# Reading the interface of a minibinder against a maturase domain

The target was a group II intron maturase-specific domain-containing protein from Pseudobutyrivibrio xylanivorans, possibly just one domain of it.

Target sequence: MKNNIDDINKWLYHRIRMCIWKQWKLPKTKKKYLIKLGIPEYYAHITANSRRGYWFVSGMGAVNRALSKERLINSGFYDLATAYQSVHVNY

Starting binder, 67 residues: MKKSEKEIILERLEKNLKTLEKAKNIASDFTSKIEGGEEIDYDSSDWKELYEEFKKYVEEYKEEINQ

Structure prediction before any mutation:
């Protein structure tokens, strides 16, 4: 069962990642934080030095893994996808 | 009587909107907790844009529910 909430949730977390990614500014800083968040150096280097736009890069696997939904929720953001799972529980 | 799925979703949307009002601070705190990370006070314009875009969606969703 598809609904707009899943799409909005994915969009929201992608936009949050983009904002954070942009705030890290320098490729050297981006690479450092990716590594500290568990990304192997090879992929951290490629991702941090990418010349693609912020939206594209913040959707790449390295950024999604480093700025995981779980980590963002633990930081205070709210997951909308649980509404889909709540439908199964409420029945 | 009981809350509908749509009302539960609206509550979660509104909570997330409130979190987005403070998102710059939340993101700064997150970065500072990374080993060797520093607390950075960034311009909030990107976060304000995200807030306004999400707010429009929440308001549209609320209107659809109330019809």
């Amino acid at each position: 069962m598809k609904n707009n909430i899943d799409d909005i949730n994915k969009w929201l977390y992608h936009r949050i990642r983009m904002c954070i990614w942009k705030q890290w500014k320098l490729p050297k800083t981006k690479k450092k934080y990716l590594i500290k968040l568990g990304i192997p150096e090879y992929y951290a280097h490629i991702t941090a030095n990418s010349r693609r736009g912020y939206w594209f890069v913040s959707g790449m696997g390295a950024v999604n893994r480093a700025l995981s939904k779980e980590r963002l929720i633990n930081s205070g953001f709210y997951d909308l996808a649980t509404a889909y799972q709540s439908v199964h529980v409420n029945y | 009587m009981k809350k509908s799925e749509k009302e539960i979703i609206l509550e979660r949307l509104e909570k997330n909107l409130k979190t987005l009002e403070k998102a710059k601070n939340i993101a700064s705190d997150f970065t500072s907790k990374i080993e060797g990370g520093e607390e950075i006070d960034y311009d909030s314009s990107d976060w304000k844009e995200l807030y306004e875009e999400f707010k429009k969606y929440v308001e549209e969703y609320k209107e659809e529910i109330n019809q």

The site was mostly helical. It included nonpolar target residues such as Trp11, Leu12, Ile16, Ile20 and Leu80, the positive side chains of Arg15 and Lys22, and a loop bearing Phe77 and Tyr78. The binder met it with two helices and the loop between them. Every structure and binding effect here came from calculation rather than experiment.

## 1. Leucine 13 to lysine

Swapping leucine 13 to lysine, in the binder's first helix, was predicted to make it bind much more weakly. Both side chains lay against the target's Leu80. The contact survived, so the likely cost was placing a charge beside a nonpolar surface, where it would give up water for little return.

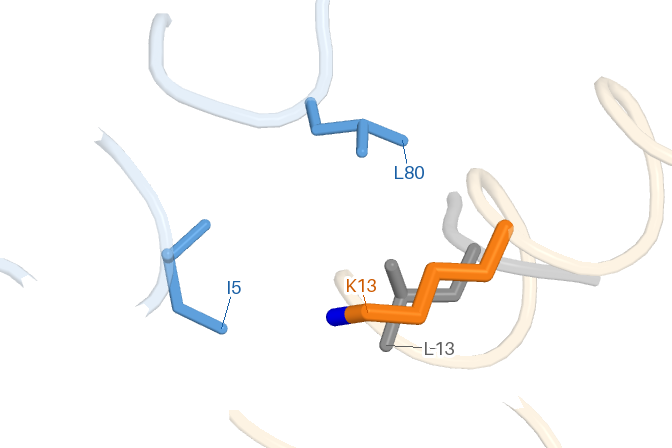
Leucine 13 to lysine near target Ile5 and Leu80, with the old side chain gray, the new one orange and target residues blue. These views use one predicted model apiece and draw its polar contacts as dashes; only those that persist from model to model count as bonds in the text.

## 2. Phenylalanine 30 to tryptophan

Changing phenylalanine 30 to tryptophan left predicted binding about the same. This first-helix residue had touched target Leu37, Leu67 and Arg71, whereas the larger ring rested on Ser75. Binder Ala27 also lost target Ile20. The extra bulk seemed to be accommodated by rearrangement, without benefit.

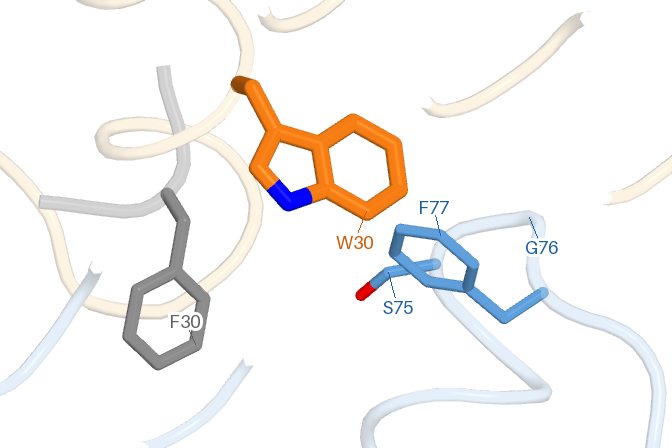
Phenylalanine 30 to tryptophan near target Ser75, Gly76 and Phe77, with the old binder overlaid on the new pose.

## 3. Leucine 50 to glutamate

The calculation strongly disfavored leucine 50 to glutamate, in the second helix. Leucine had nestled among target Trp11, Leu12, Arg15 and Ile16. Glutamate formed a salt bridge with Arg15 and touched Cys19, but let go of the rest. The ion pair apparently could not repay the lost hydrophobic packing.

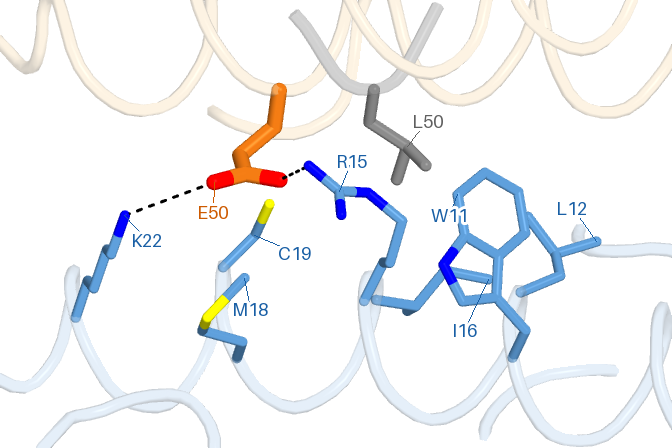
Leucine 50 to glutamate among target Trp11, Leu12, Arg15, Ile16 and Cys19.

## 4. Threonine 31 to phenylalanine

With threonine 31 changed to phenylalanine, the prediction hardly moved. The first-helix threonine had hydrogen-bonded to target Trp24 and touched Tyr33. Phenylalanine, lacking a hydroxyl, leaned on target Ile20 instead, and the binder loop rearranged its backbone hydrogen bonds. These gains and losses may have canceled.

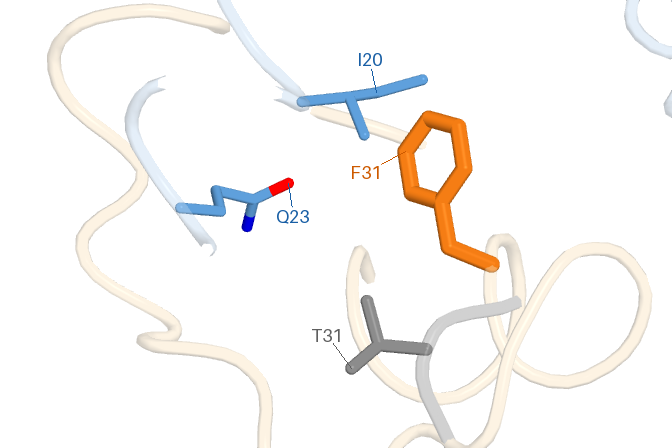
Threonine 31 to phenylalanine near target Ile20 and Gln23, with the old binder overlaid on the new pose.

## 5. Leucine 20 to phenylalanine

The mutant taking leucine 20 to phenylalanine was predicted to bind more weakly. In the middle of the first helix, the ring kept leucine's contact with target Phe77 and added Leu12. However, binder Thr31 lost its hydrogen bond to target Trp24, suggesting that the larger side chain nudged the helix out of place.

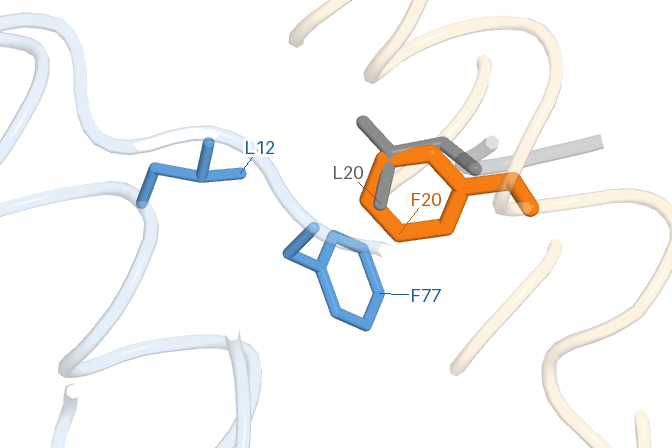
Leucine 20 to phenylalanine beside target Leu12 and Phe77.

## 6. Glutamate 35 to tryptophan

Glutamate 35 to tryptophan, at the end of the first helix, was neither favored nor disfavored by the calculation. Glutamate had only grazed target Lys36. Tryptophan lay against target Lys32 and Tyr33 and hydrogen-bonded to the latter, while binder Glu38 lost its backbone hydrogen bond to that tyrosine. One interaction may simply have replaced another.

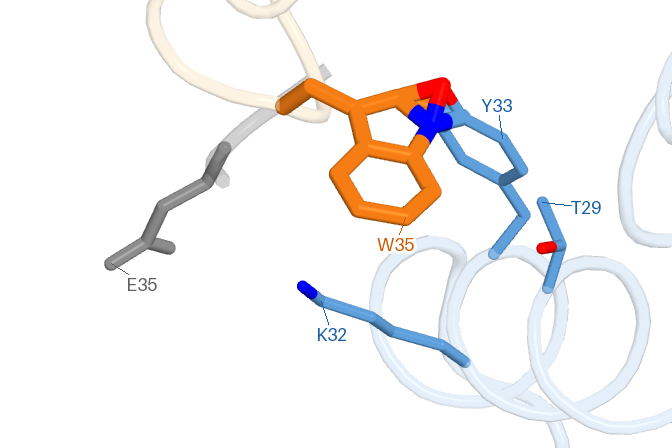
Glutamate 35 to tryptophan near target Thr29, Lys32 and Tyr33, with the old binder overlaid on the new pose.

## 7. Glutamate 35 to alanine

Swapping glutamate 35 to alanine gave a binder predicted to bind more tightly. In place of glutamate's glancing contact with target Lys36, the methyl group sat against Tyr33. Farther along the helix, binder Ile8 reached target Val87, binder Arg12 hydrogen-bonded to Tyr78, and binder Asn16 met Leu80, although binder Thr19 and Glu38 lost hydrogen bonds.

A small, helix-friendly residue perhaps let the whole helix settle better. This became the best design so far, and Ala35 was carried forward.

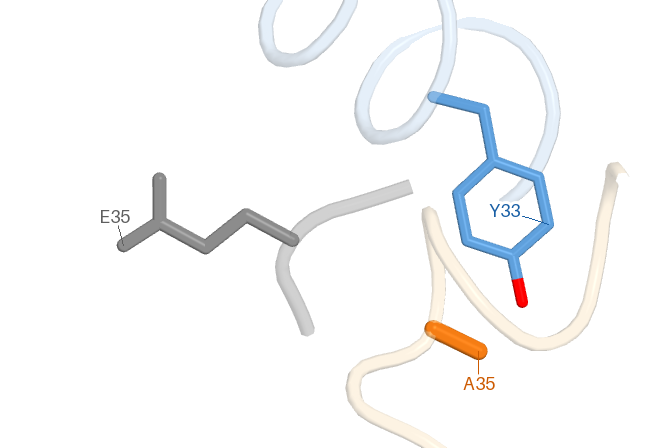
Glutamate 35 to alanine beside target Tyr33, with the old binder overlaid on the new pose.

## 8. Alanine 35 to phenylalanine

Alanine 35 to phenylalanine was disfavored by the calculation. The ring kept target Tyr33 and added Ile20, Trp24 and Leu37, yet binder Arg12 and Asn16 lost their new interactions with target Tyr78 and Leu80. As tryptophan had also brought no gain, bulk here plausibly bought local contact at the expense of fit elsewhere.

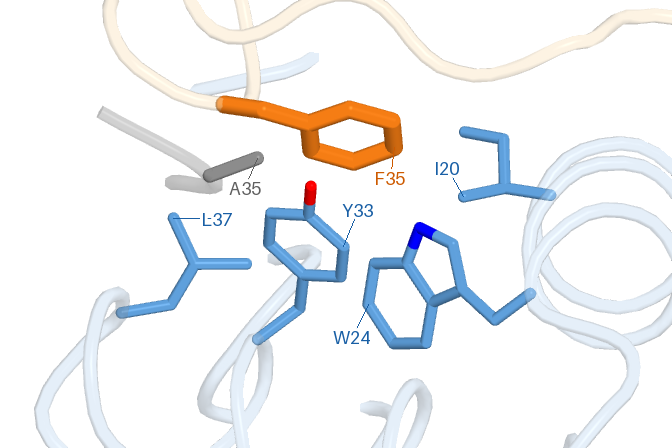
Alanine 35 to phenylalanine among target Ile20, Trp24, Tyr33 and Leu37, with the old binder overlaid on the new pose.

## 9. Glutamate 53 to methionine

Replacing glutamate 53 with methionine made little difference to predicted binding. The second-helix glutamate had touched target Trp11 and formed a salt bridge with Arg15. Methionine lay against both without a charge, so nonpolar contact seemed an adequate substitute for the ion pair.

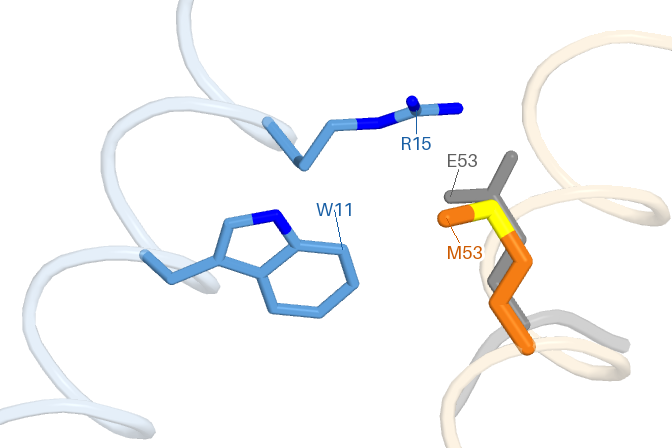
Glutamate 53 to methionine beside target Trp11 and Arg15.

## 10. Alanine 23 to arginine

Weaker binding was predicted for alanine 23 to arginine. The first-helix alanine had sat against target Phe77, while arginine found no lasting partner. Binder Ile8, Arg12 and Asn16 also lost interactions. A long, charged side chain probably could not occupy the close space that suited a methyl group.

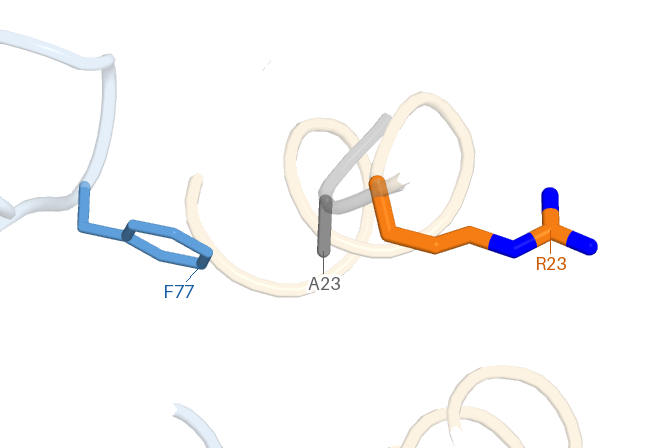
Alanine 23 to arginine near target Phe77.

## 11. Leucine 50 to aspartate

The leucine 50 to aspartate mutant was predicted to bind far more weakly. Aspartate kept target Trp11 and formed a salt bridge with Arg15, but lost Leu12 and Ile16. The neighboring binder Trp47 also came away from target Ile16 and Ile20. As with glutamate, a carboxylate appeared to disrupt this hydrophobic patch.

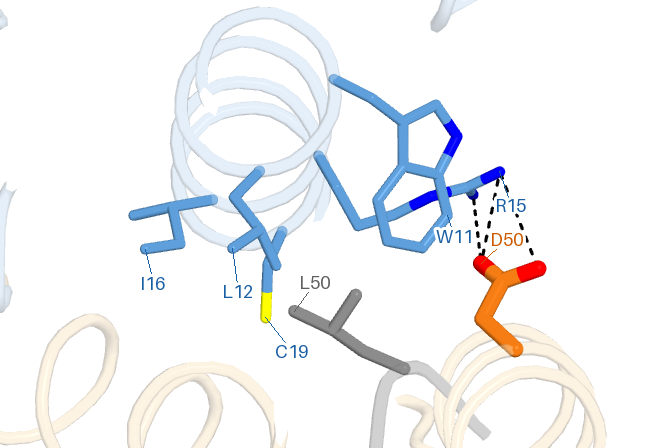
Leucine 50 to aspartate among target Trp11, Leu12, Arg15, Ile16 and Cys19.

## 12. Leucine 50 to alanine

The calculation disfavored leucine 50 to alanine, though less heavily than the acidic swaps. Alanine touched only target Arg15, falling short of Trp11, Leu12 and Ile16. This suggested that underfilling the patch was costly in itself, and that adding a negative charge cost more.

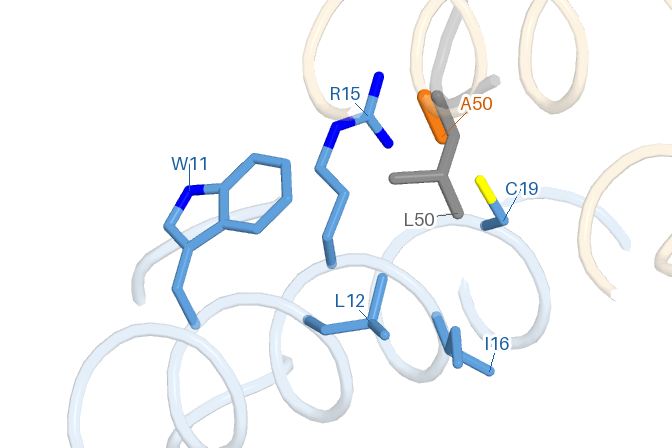
Leucine 50 to alanine among target Trp11, Leu12, Arg15, Ile16 and Cys19.

## 13. Leucine 50 to methionine

For leucine 50 to methionine, predicted binding was essentially unchanged. Methionine lost target Trp11 but retained Leu12, Arg15 and Ile16. Taken together, the swaps here implied a need for a nonpolar side chain of roughly leucine's size, with some freedom in shape. Leucine stayed.

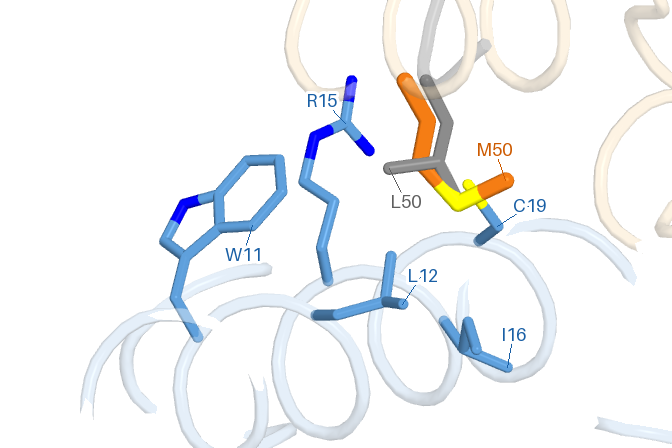
Leucine 50 to methionine among target Trp11, Leu12, Arg15, Ile16 and Cys19.

## 14. Tyrosine 57 to serine

Changing tyrosine 57 to serine was predicted to weaken binding. The second-helix tyrosine had covered target Ile8, which serine scarcely reached, and several first-helix contacts shifted too. Losing the broad ring probably left this nonpolar edge of the site exposed.

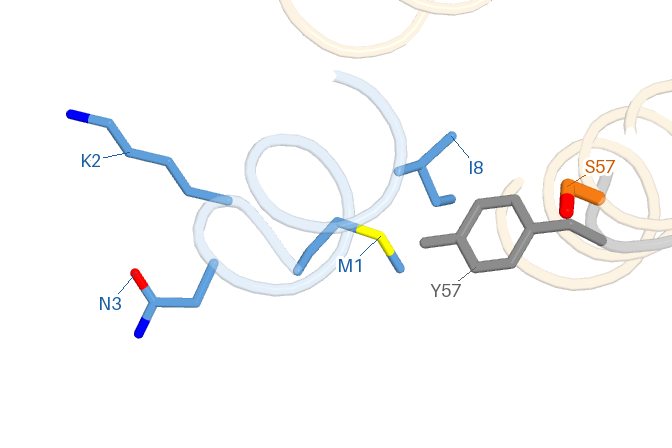
Tyrosine 57 to serine near target Met1, Lys2, Asn3 and Ile8.

## 15. Arginine 12 to alanine

The calculation favored arginine 12 to alanine. This first-helix arginine had touched target Tyr78 and Ala83 and hydrogen-bonded to the tyrosine, whereas alanine kept only the packing against Tyr78. The contacts alone did not explain the gain, but alanine may have avoided the cost of immobilizing and partly burying a flexible, charged side chain. Ala12 joined Ala35 in the best design so far.

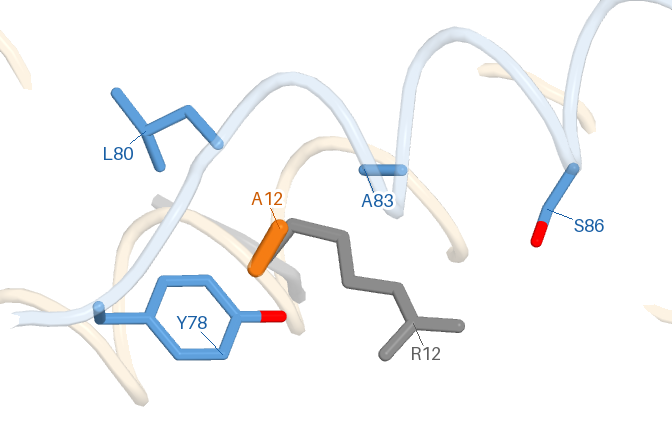
Arginine 12 to alanine near target Tyr78, Leu80, Ala83 and Ser86.

## 16. Leucine 13 to tyrosine

Leucine 13 to tyrosine came out about level in the calculation. Tyrosine preserved the contact with target Leu80 and extended to Ile5. Set beside the lysine mutant, this suggested that the position tolerated extra size much better than a positive charge.

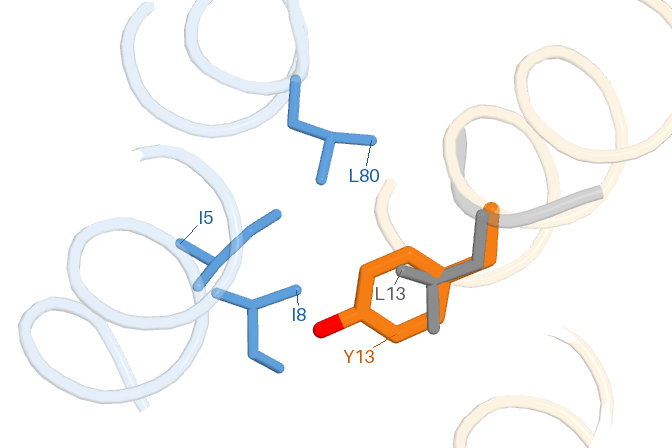
Leucine 13 to tyrosine near target Ile5, Ile8 and Leu80.

## 17. Isoleucine 40 to alanine

Swapping isoleucine 40 to alanine, in the binder's loop, was predicted to weaken binding greatly. Isoleucine had only brushed target Tyr33, and alanine touched Gln23 instead, which hardly accounted for the drop. Binder Thr19, Leu20 and Ala23 also lost packing against the target, so the isoleucine may have supported the binder's own shape.

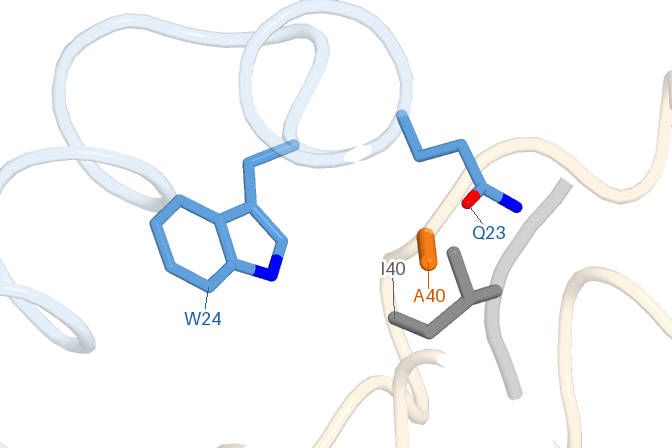
Isoleucine 40 to alanine near target Gln23 and Trp24, with the old binder overlaid on the new pose.

## The final design

The best design overall combined glutamate 35 to alanine with arginine 12 to alanine. It was predicted to bind much more tightly than the start, with a confidently modelled interface.

Final sequence: MKKSEKEIILEALEKNLKTLEKAKNIASDFTSKIAGGEEIDYDSSDWKELYEEFKKYVEEYKEEINQ

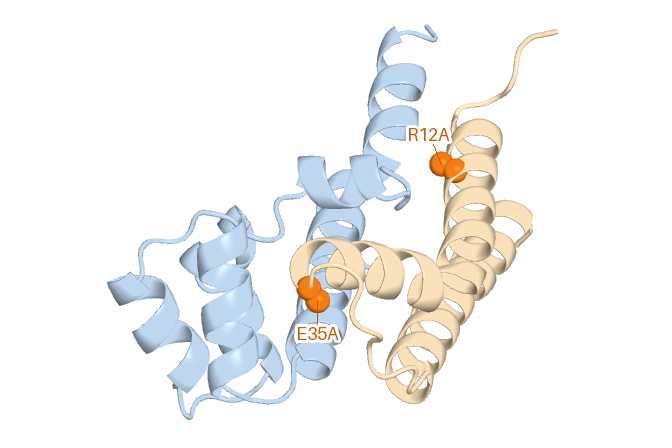
The final complex, with the target pale blue, the binder pale orange and the side chains that differ from the start as orange spheres.

## What this target wants from a binder

The predictions favored a well-filled hydrophobic interface. On the binder's second helix, that meant leucine or methionine at position 50, facing the patch around target Ile16, and a broad side chain like Tyr57 over target Ile8. Binder Trp47 also lay across target Ile16, Cys19 and Ile20, although it was never swapped. On the first helix, leucine or tyrosine suited position 13 against target Leu80, and leucine was preferred to phenylalanine at 20.

Alanine was favored at binder positions 12, 23 and 35, facing the target's Tyr78, Phe77 and Tyr33, respectively. Ile40 was worth keeping in the loop despite its slight contact. Binder positions 30, 31 and 53 accepted the swaps tried, without gain.

The calculations argued against lysine at binder position 13, arginine at 23, acids at 50, and shrinking residues 40, 50 or 57. A new salt bridge or a larger ring was no guarantee of tighter predicted binding, especially when it displaced packing elsewhere.